# Fitting a nanobody to YabP

The target was the sporulation protein YabP from an unclassified Candidatus Arthromitus. Its site consisted of two stretches of strand and their adjoining loops, where hydrophobic side chains lay among charged ones.

Target sequence: MEHKKDNSTELTKKSNILLENRRNISISGVFEVLSFDDEKVTLNTVLKKLEIIGNNLKISKLDLKNGEISITGNINECRYLDDKKVKSEKSKFSLVKKLLGKNK

Starting nanobody: QVQLQESGGGLVQPGGSLRLSCAASGSISNIALMGWYRQVPGKERELVATILTNGRPSFADSARGRFTISRGNAKNTVYLQMNNLKPEDTAVYYCWSLEDGSTGSETWGQGTQVTVSS

Structure prediction before any mutation:
């Protein structure tokens, strides 16, 4: 799928997330695993890149032919990395943001 | 289905190096990830390093900068090069693999002891 389409095309793509007991997360619409360690799993999905953040993360099932992955561990965050992250590059005048990011 | 055979553990002095090897056999065509975990008695297994089929590695903080992980020739063999070893690296090291597919099964090796003695 190499269509560069506006937001209306995103509404036809499907990726579901099921979080059970904060210990198991199952995700559909997954194209590939981009990286995996015990605190972060990064995925390419039909709805953009998705980060799963936690502790003691493990990929318990992987079925990329059907676009599915299951991850176990202590789940803290699920966050999408949108193309709109380009806004932070456009906001290069915001040196204060860099300093605040440094205070995490 | 998948069997993992580890080798290369042993006794080494602090600051030394070891190279662990893991060879996968059996139904290996669907292995998507391989890696290494380690376990100190009484604690949970902790991730050390992983490697994707495209060769991209990832490391736990304890290993980053001192360890490297690589794949062997065209086979589902992985190597863990451990440099500048410290007493806290003493553990049983387990090879781990994850299959891609409807079963999506993980497999563990038998473990190989690494001891960093003072």
């Amino acid at each position: 799928m190499e269509h560069k389409k506006d937001n209306s095309t995103e509404l036809t793509k499907k990726s579901n997330i099921l979080l059970e007991n904060r210990r198991n997360i199952s995700i559909s619409g997954v194209f590939e695993v981009l990286s995996f360690d015990d605190e972060k799993v990064t995925l390419n999905t039909v709805l953009k890149k998705l980060e799963i953040i936690g502790n003691n993360l493990k990929i318990s099932k992987l079925d990329l032919k059907n676009g599915e992955i299951s991850i176990t561990g202590n789940i803290n965050e699920c966050r999408y990395l949108d193309d709109k992250k380009v806004k932070s590059e456009k906001s290069k005048f915001s040196l204060v943001k860099k300093l605040l990011g440094k205070n995490k | 289905q998948v069997q993992l055979q580890e080798s290369g553990g042993g006794l080494v002095q602090p600051g030394g190096s070891l190279r662990l090897s893991c060879a996968a056999s059996g139904s290996i065509s669907n292995i998507a990830l391989m890696g290494w975990y380690r376990q100190v008695p009484g604690k949970e297994r902790e991730l050390v390093a992983t490697i994707l089929t495209n060769g991209r590695p990832s490391f736990a903080d304890s290993a980053r900068g001192r360890f490297t992980i690589s794949r062997g020739n065209a086979k589902n063999t992985v190597y863990l090069q451990m440099n500048n070893l410290k007493p806290e690296d003493t553990a049983v090291y387990y090879c781990w693999s994850l299959e891609d597919g409807s079963t999506g099964s993980e497999t563990w090796g038998q473990g190989t002891q690494v001891t960093v003695s003072s």

One stretch of the target ran from Glu32 to Glu39, the other from Lys58 to Lys65. Each mutant of the binder was built on the best design so far, the current lead, and compared with it. All structures and outcomes came from computation, with no experimental measurement.

## CDR1 and CDR2 around the target's Val33

A32Y enlarged a CDR1 alanine that only grazed the target's Leu62. With it, the binder's hold was predicted to tighten, and the mutant became the current lead. Tyr32 lay against the target's Val33, Leu62 and Leu64 and hydrogen-bonded to the Val33 backbone. Its ring probably helped by bridging the two stretches.

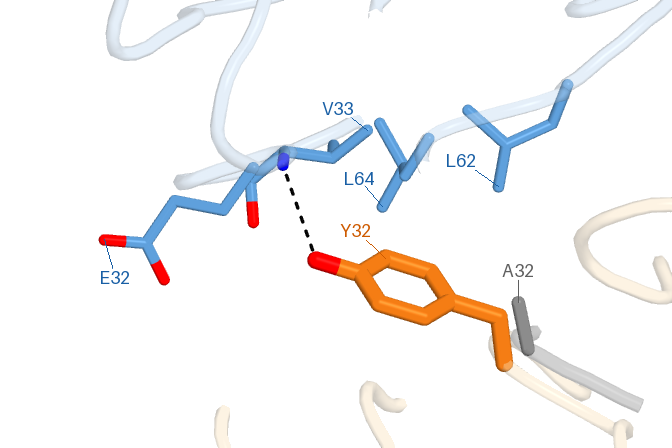
A32Y, with the old side chain gray, the new one orange, and the target's Val33, Leu62 and Leu64 blue. In every panel, a dashed line is a polar contact in that particular model; some don't hold up in repeat predictions, and the text doesn't count them.

S58Y replaced a CDR2 serine that brushed the target's Ser35, Phe36 and Asp37. In predicted binding, the advantage went to the current lead. Tyr58 pressed against Ser35 and Phe36, and contacts formed elsewhere, but the binder's Thr50 lost its hydrogen bond to the Phe36 backbone and its Leu52 left the target's Val33. The ring may have displaced CDR2.

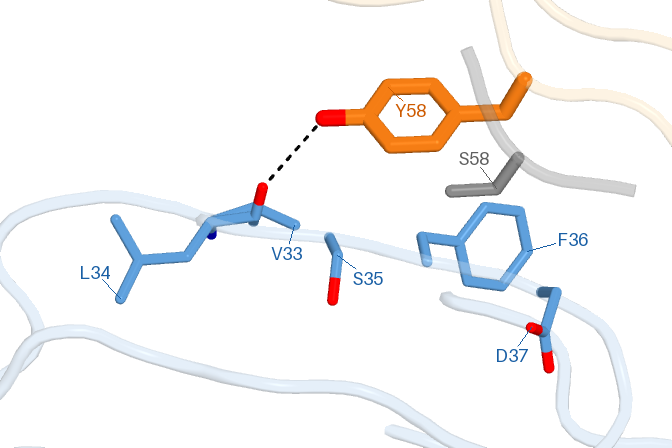
S58Y beside the target's Ser35, Phe36 and Asp37.

Y32T+L52H changed two residues that both rested on the target's Val33. This mutant was expected to bind far less avidly. No reliable binding arrangement emerged, so lost hydrophobic cover is only a guess at the cause.

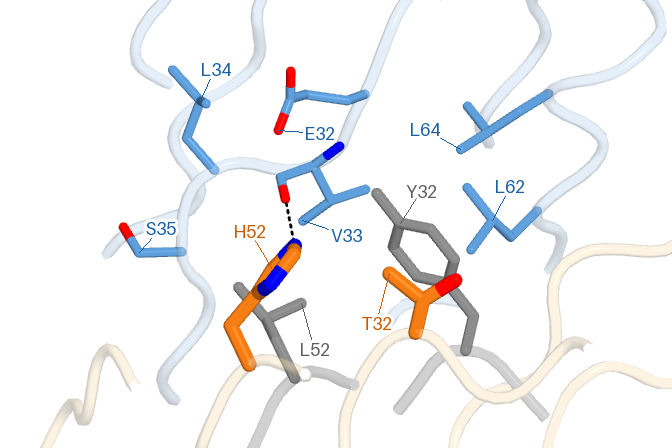
Y32T+L52H near the target's Val33, Leu62 and Leu64.

## CDR2 and CDR3 along the two strands

S58G+G101S removed the lightly touching CDR2 serine and added a side chain to a CDR3 glycine, whose backbone hydrogen-bonded to that of the target's Leu62. The resulting sequence was predicted to bind far more tightly and became the current lead. Gly58 made little contact, Ser101 kept the bond, and the binder's Asp100 regained its original packing against Leu62. Serine may have steadied the loop, though neither mutation was tested alone.

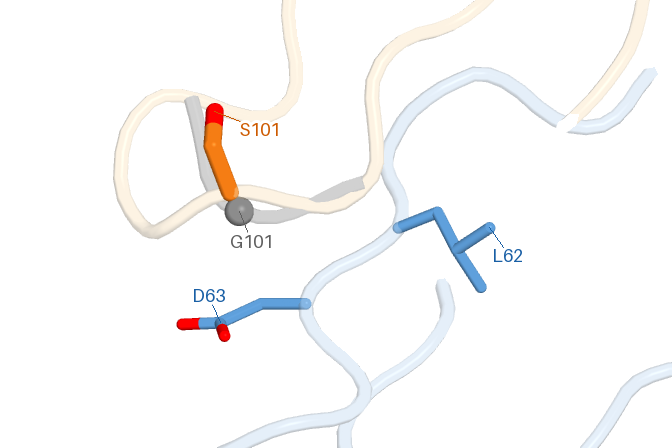
G101S beside the target's Leu62 and Asp63.

G58L+S101D altered the same pair, one skimming the target's Phe36 and Asp37, the other bonded to its Leu62. Computed affinity was far lower than the current lead's. Asp101 kept the backbone bond and Leu58 reached the target's Val33, but the binder lost Leu33 and Leu52 packing and the Thr50 hydrogen bond. As with tyrosine, bulk at binder position 58 seemed to shift the fit.

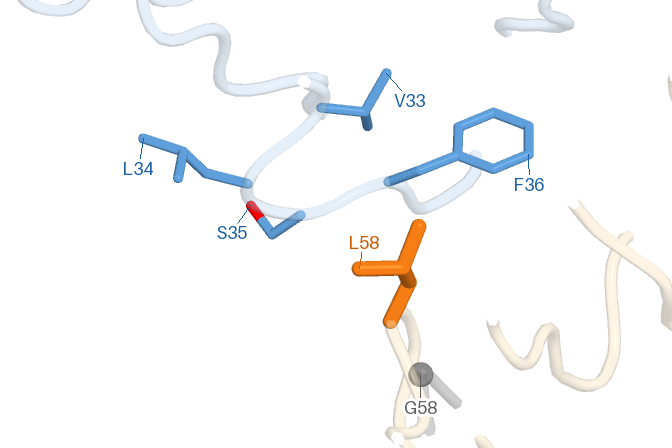
G58L near the target's Val33 and Phe36, with the old binder laid onto the new pose.

R56S shortened a CDR2 arginine at the fringe of the target's Leu34 and Ser35. The modelled interaction kept roughly the same strength, and the current lead stayed. Ser56 made no lasting contact, suggesting that the arginine had contributed little.

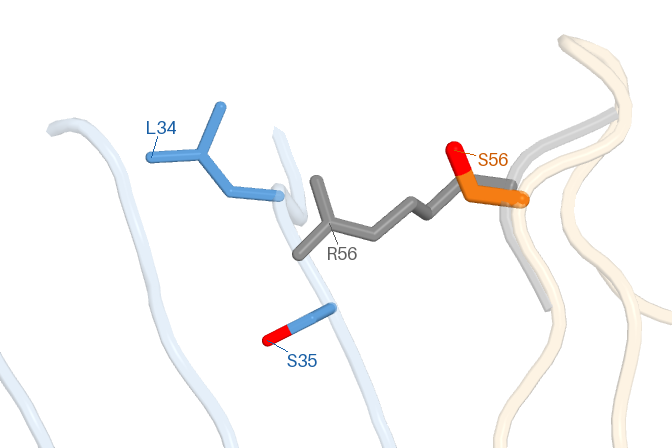
R56S beside the target's Leu34 and Ser35.

R56V+D100M changed that arginine along with CDR3's Asp100, which lay against the target's Leu62 and Leu64 and hydrogen-bonded to the Leu64 backbone. With both present, the hold was predicted to loosen. Val56 remained peripheral, while Met100 kept the packing but lost the bond. That loss may have outweighed any relief of repulsion from the target's nearby Asp63.

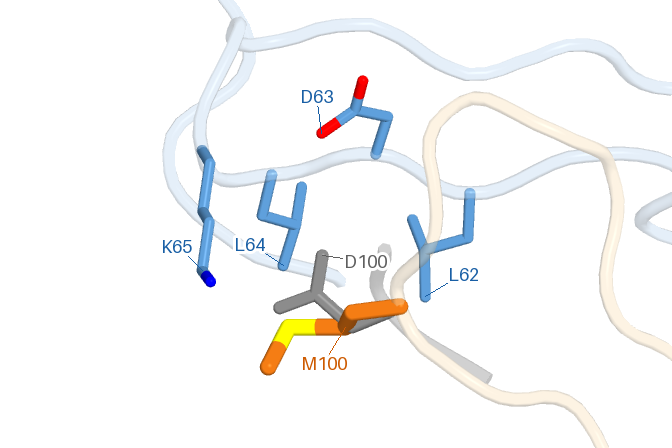
D100M against the target's Leu62, Asp63 and Leu64.

D100N+S101Y replaced the two residues bonded to the backbone of the target's Leu64 and Leu62. Predicted binding favored the current lead by a wide margin. Both bonds survived, but Asn100 lacked the packing against Leu62. Tyrosine may also have strained the loop, although the contacts hardly explained so large a drop.

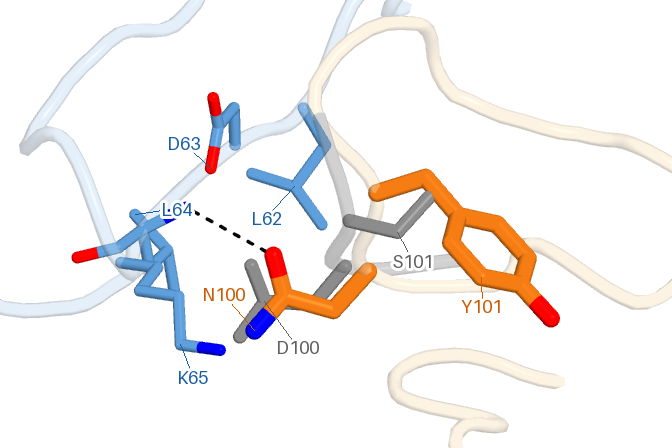
D100N+S101Y along the target's Leu62 to Lys65.

## The hydrophobic patch and its rim

Y32N+L33R exchanged the bridging tyrosine and its CDR1 neighbor, which sat against the target's Phe36. Modelling suggested far less avid binding. The complex could not be placed with confidence, plausibly because polar and charged groups are costly to bury against a greasy surface.

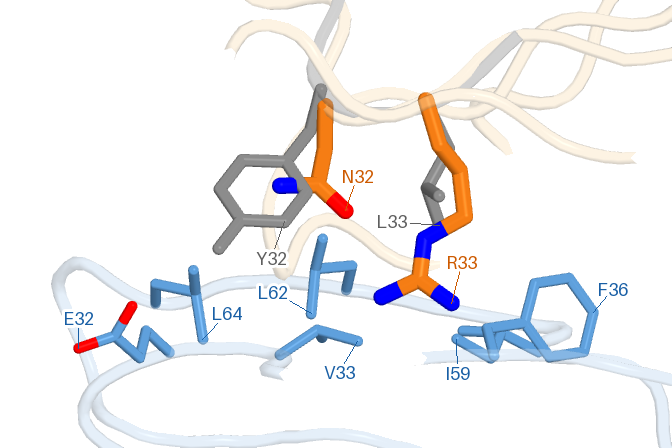
Y32N+L33R laid onto the earlier design's pose, near the target's Val33, Phe36 and Leu62.

R56K+S102D+G104I changed the peripheral arginine and two CDR3 residues that lightly touched the target between Ser60 and Asp63. This sequence was predicted to bind about as tightly and was not kept. Lys56 and Ile104 stayed marginal. Asp102 gained a backbone hydrogen bond with the target's Lys61, perhaps offset by the binder's Asp100 slipping off Leu62.

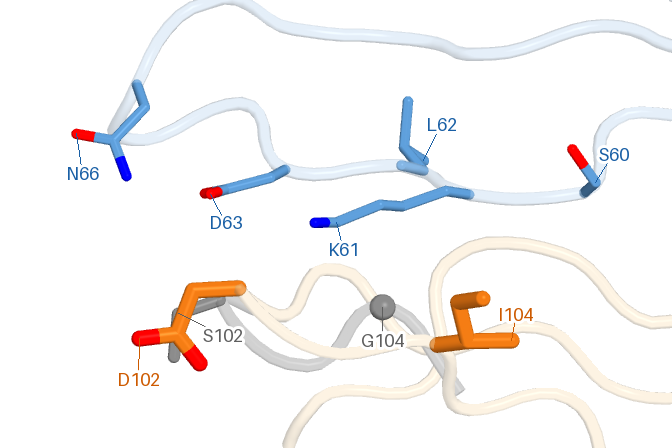
S102D+G104I beside the target's Ser60, Lys61 and Asp63.

S102G+G104Y revisited those two lightly engaged CDR3 positions. Affinity, as computed, was far lower. Yet Gly102 formed a backbone hydrogen bond with the target's Leu62, and Tyr104 leaned on its Ser60. These added contacts did not explain the result.

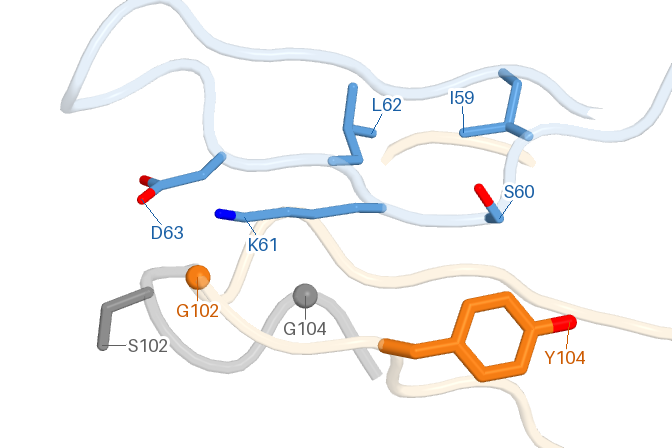
S102G+G104Y near the target's Ser60 and Leu62.

L33Y+L98V enlarged the leucine on the target's Phe36 and shortened a CDR3 leucine on its Ile59 and Leu62. The modelled interaction lost much of its strength. Tyr33 spread across Val33, Phe36 and Ile59, while Val98 no longer reached Leu62. Despite gains elsewhere, the binder's Tyr32 and Thr50 lost their hydrogen bonds and Leu52 its packing, suggesting that the reshaped core sat differently.

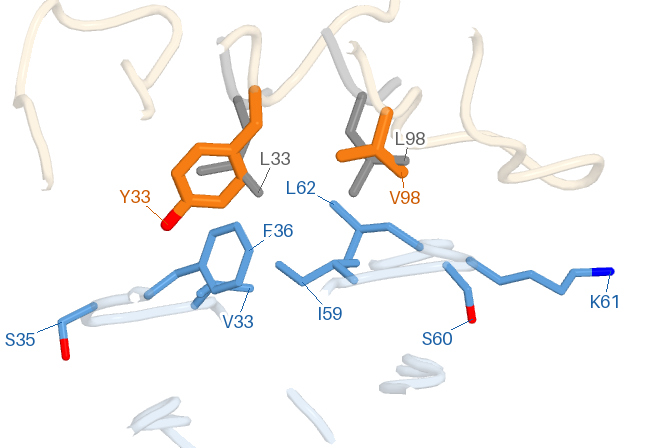
L33Y+L98V among the target's Val33, Phe36, Ile59 and Leu62.

Y32P+D100T+E106N replaced the bridging tyrosine, the aspartate on the target's Leu62 and Leu64, and a CDR3 glutamate paired with its Lys58. With all three, the hold was expected to loosen greatly. Thr100 hydrogen-bonded to both leucines' backbones, but Pro32 reached only Leu62 and Asn106 could not form the salt bridge. Those losses probably outweighed the extra bond.

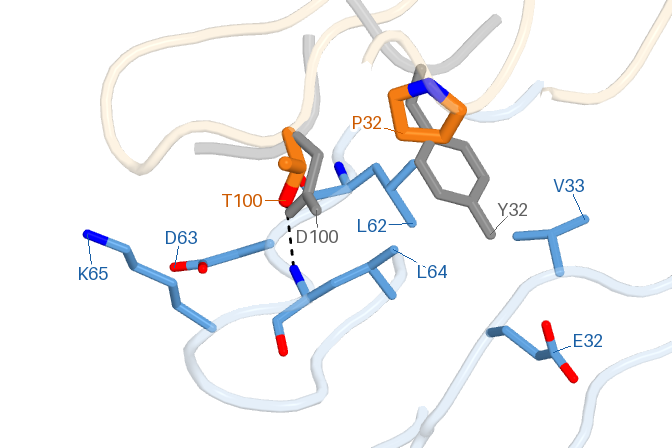
Y32P+D100T near the target's Val33, Leu62 and Leu64.

L52N put a polar side chain of similar size in place of the CDR2 leucine on the target's Val33. In predicted binding, the current lead came out far ahead. Asn52 found no stable partner, so this single mutation pointed to the value of hydrophobic contact with Val33.

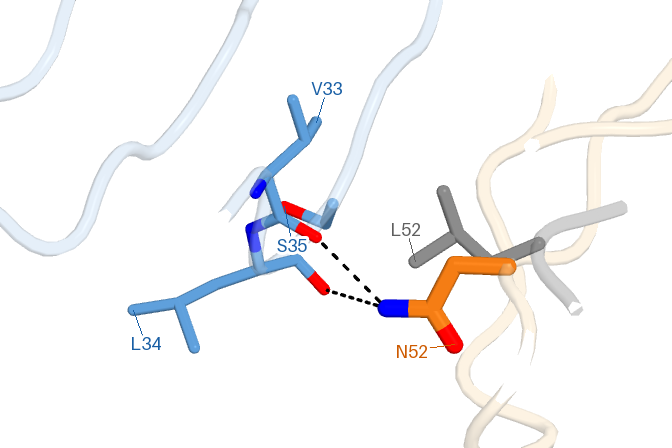
L52N beside the target's Val33, Leu34 and Ser35.

## The loops facing the target's Phe36 and Asp63

L33I+T53S+S102P changed the leucine on the target's Phe36, a CDR2 threonine without lasting contact, and the serine grazing the target's Lys61 and Asp63. The mutant was expected to bind more avidly and became the current lead. Ile33 stayed on Phe36, Ser53 remained unengaged, Pro102 settled against Asp63, and the binder's Trp96 reached the target's Lys58. Proline may have stiffened CDR3 in a useful shape, but its share could not be separated.

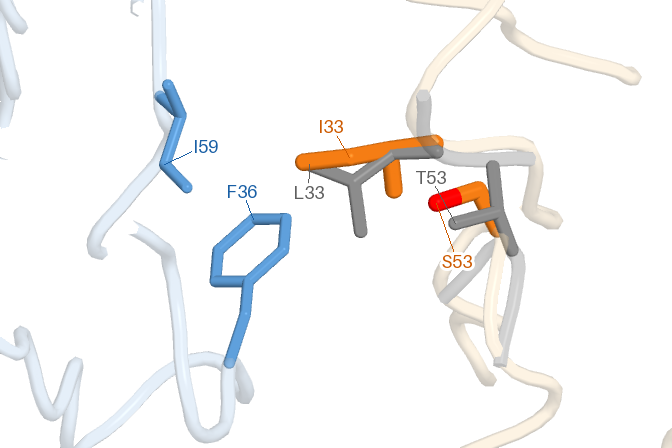
L33I+T53S with the target's Phe36 and Ile59.

S101T added a methyl group to the residue bonded to the target's Leu62. The sequence was predicted to bind with about the same tightness, so serine stayed. Thr101 kept the bond, which ran between backbones and evidently tolerated this small addition.

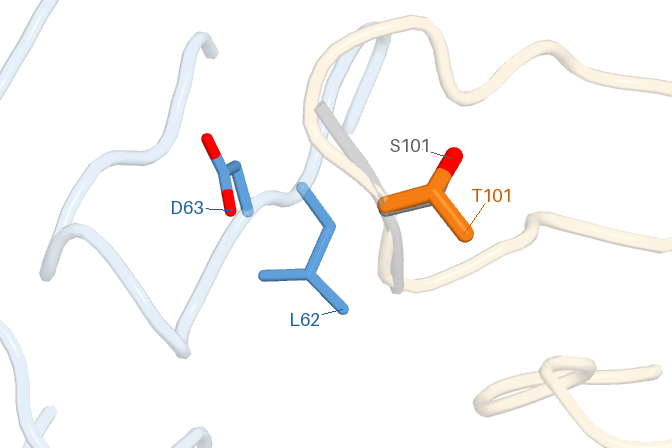
S101T beside the target's Leu62 and Asp63.

Y32N+D100N+G104S replaced the tyrosine on the target's Val33, Leu62 and Leu64, the aspartate on the same leucines, and a glycine now out of steady contact. Computed affinity fell far below the current lead's. Asn32 touched only Leu62, Asn100 held only Leu64, Ser104 added no contact, and the binder's Trp96 left the target's Lys58. Thinner cover of the hydrophobic patch was a likely cause.

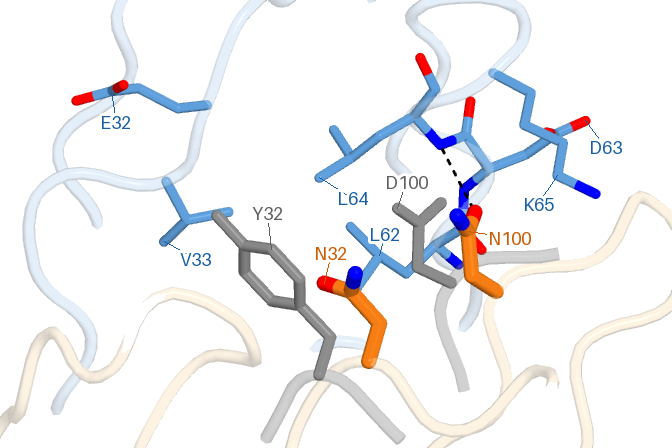
Y32N+D100N near the target's Val33, Leu62 and Leu64.

## The whole interface

The best design carried A32Y+L33I+T53S+S58G+G101S+S102P. It had a confidently modelled interface and was predicted to bind far better than the starting nanobody.

Final sequence: QVQLQESGGGLVQPGGSLRLSCAASGSISNIYIMGWYRQVPGKERELVATILSNGRPGFADSARGRFTISRGNAKNTVYLQMNNLKPEDTAVYYCWSLEDSPTGSETWGQGTQVTVSS

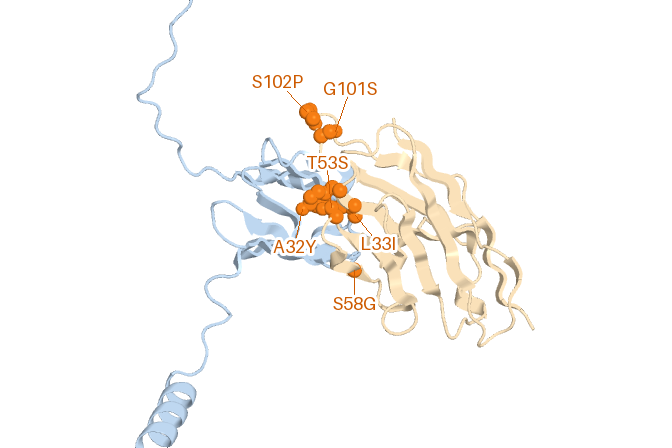
The final complex, with the target pale blue, the binder pale orange, and side chains that differ from the start as orange spheres.

The predictions favor hydrophobic cover across both stretches of YabP. That means a tyrosine at binder position 32 spanning the target's Val33, Leu62 and Leu64, a leucine at 52 on Val33, and an isoleucine or leucine at 33 on Phe36. The binder's Trp96 and Leu98 completed the cover over Phe36, Ile59 and Leu62.

Around this patch, the favored designs kept hydrogen bonds from the binder's Thr50, Asp100 and residue 101 to the target's backbone, plus the salt bridge from Glu106 to the target's Lys58. Glycine at binder position 58 paired well with serine or threonine at 101, proline fitted at 102, and position 56 seemed to matter little.

The predictions argue against bulk at binder position 58 and a polar residue at 52. Less certainly, because these mutations came in combinations, they also discourage shrinking Tyr32 or Leu98, putting tyrosine or arginine at 33, and replacing Asp100.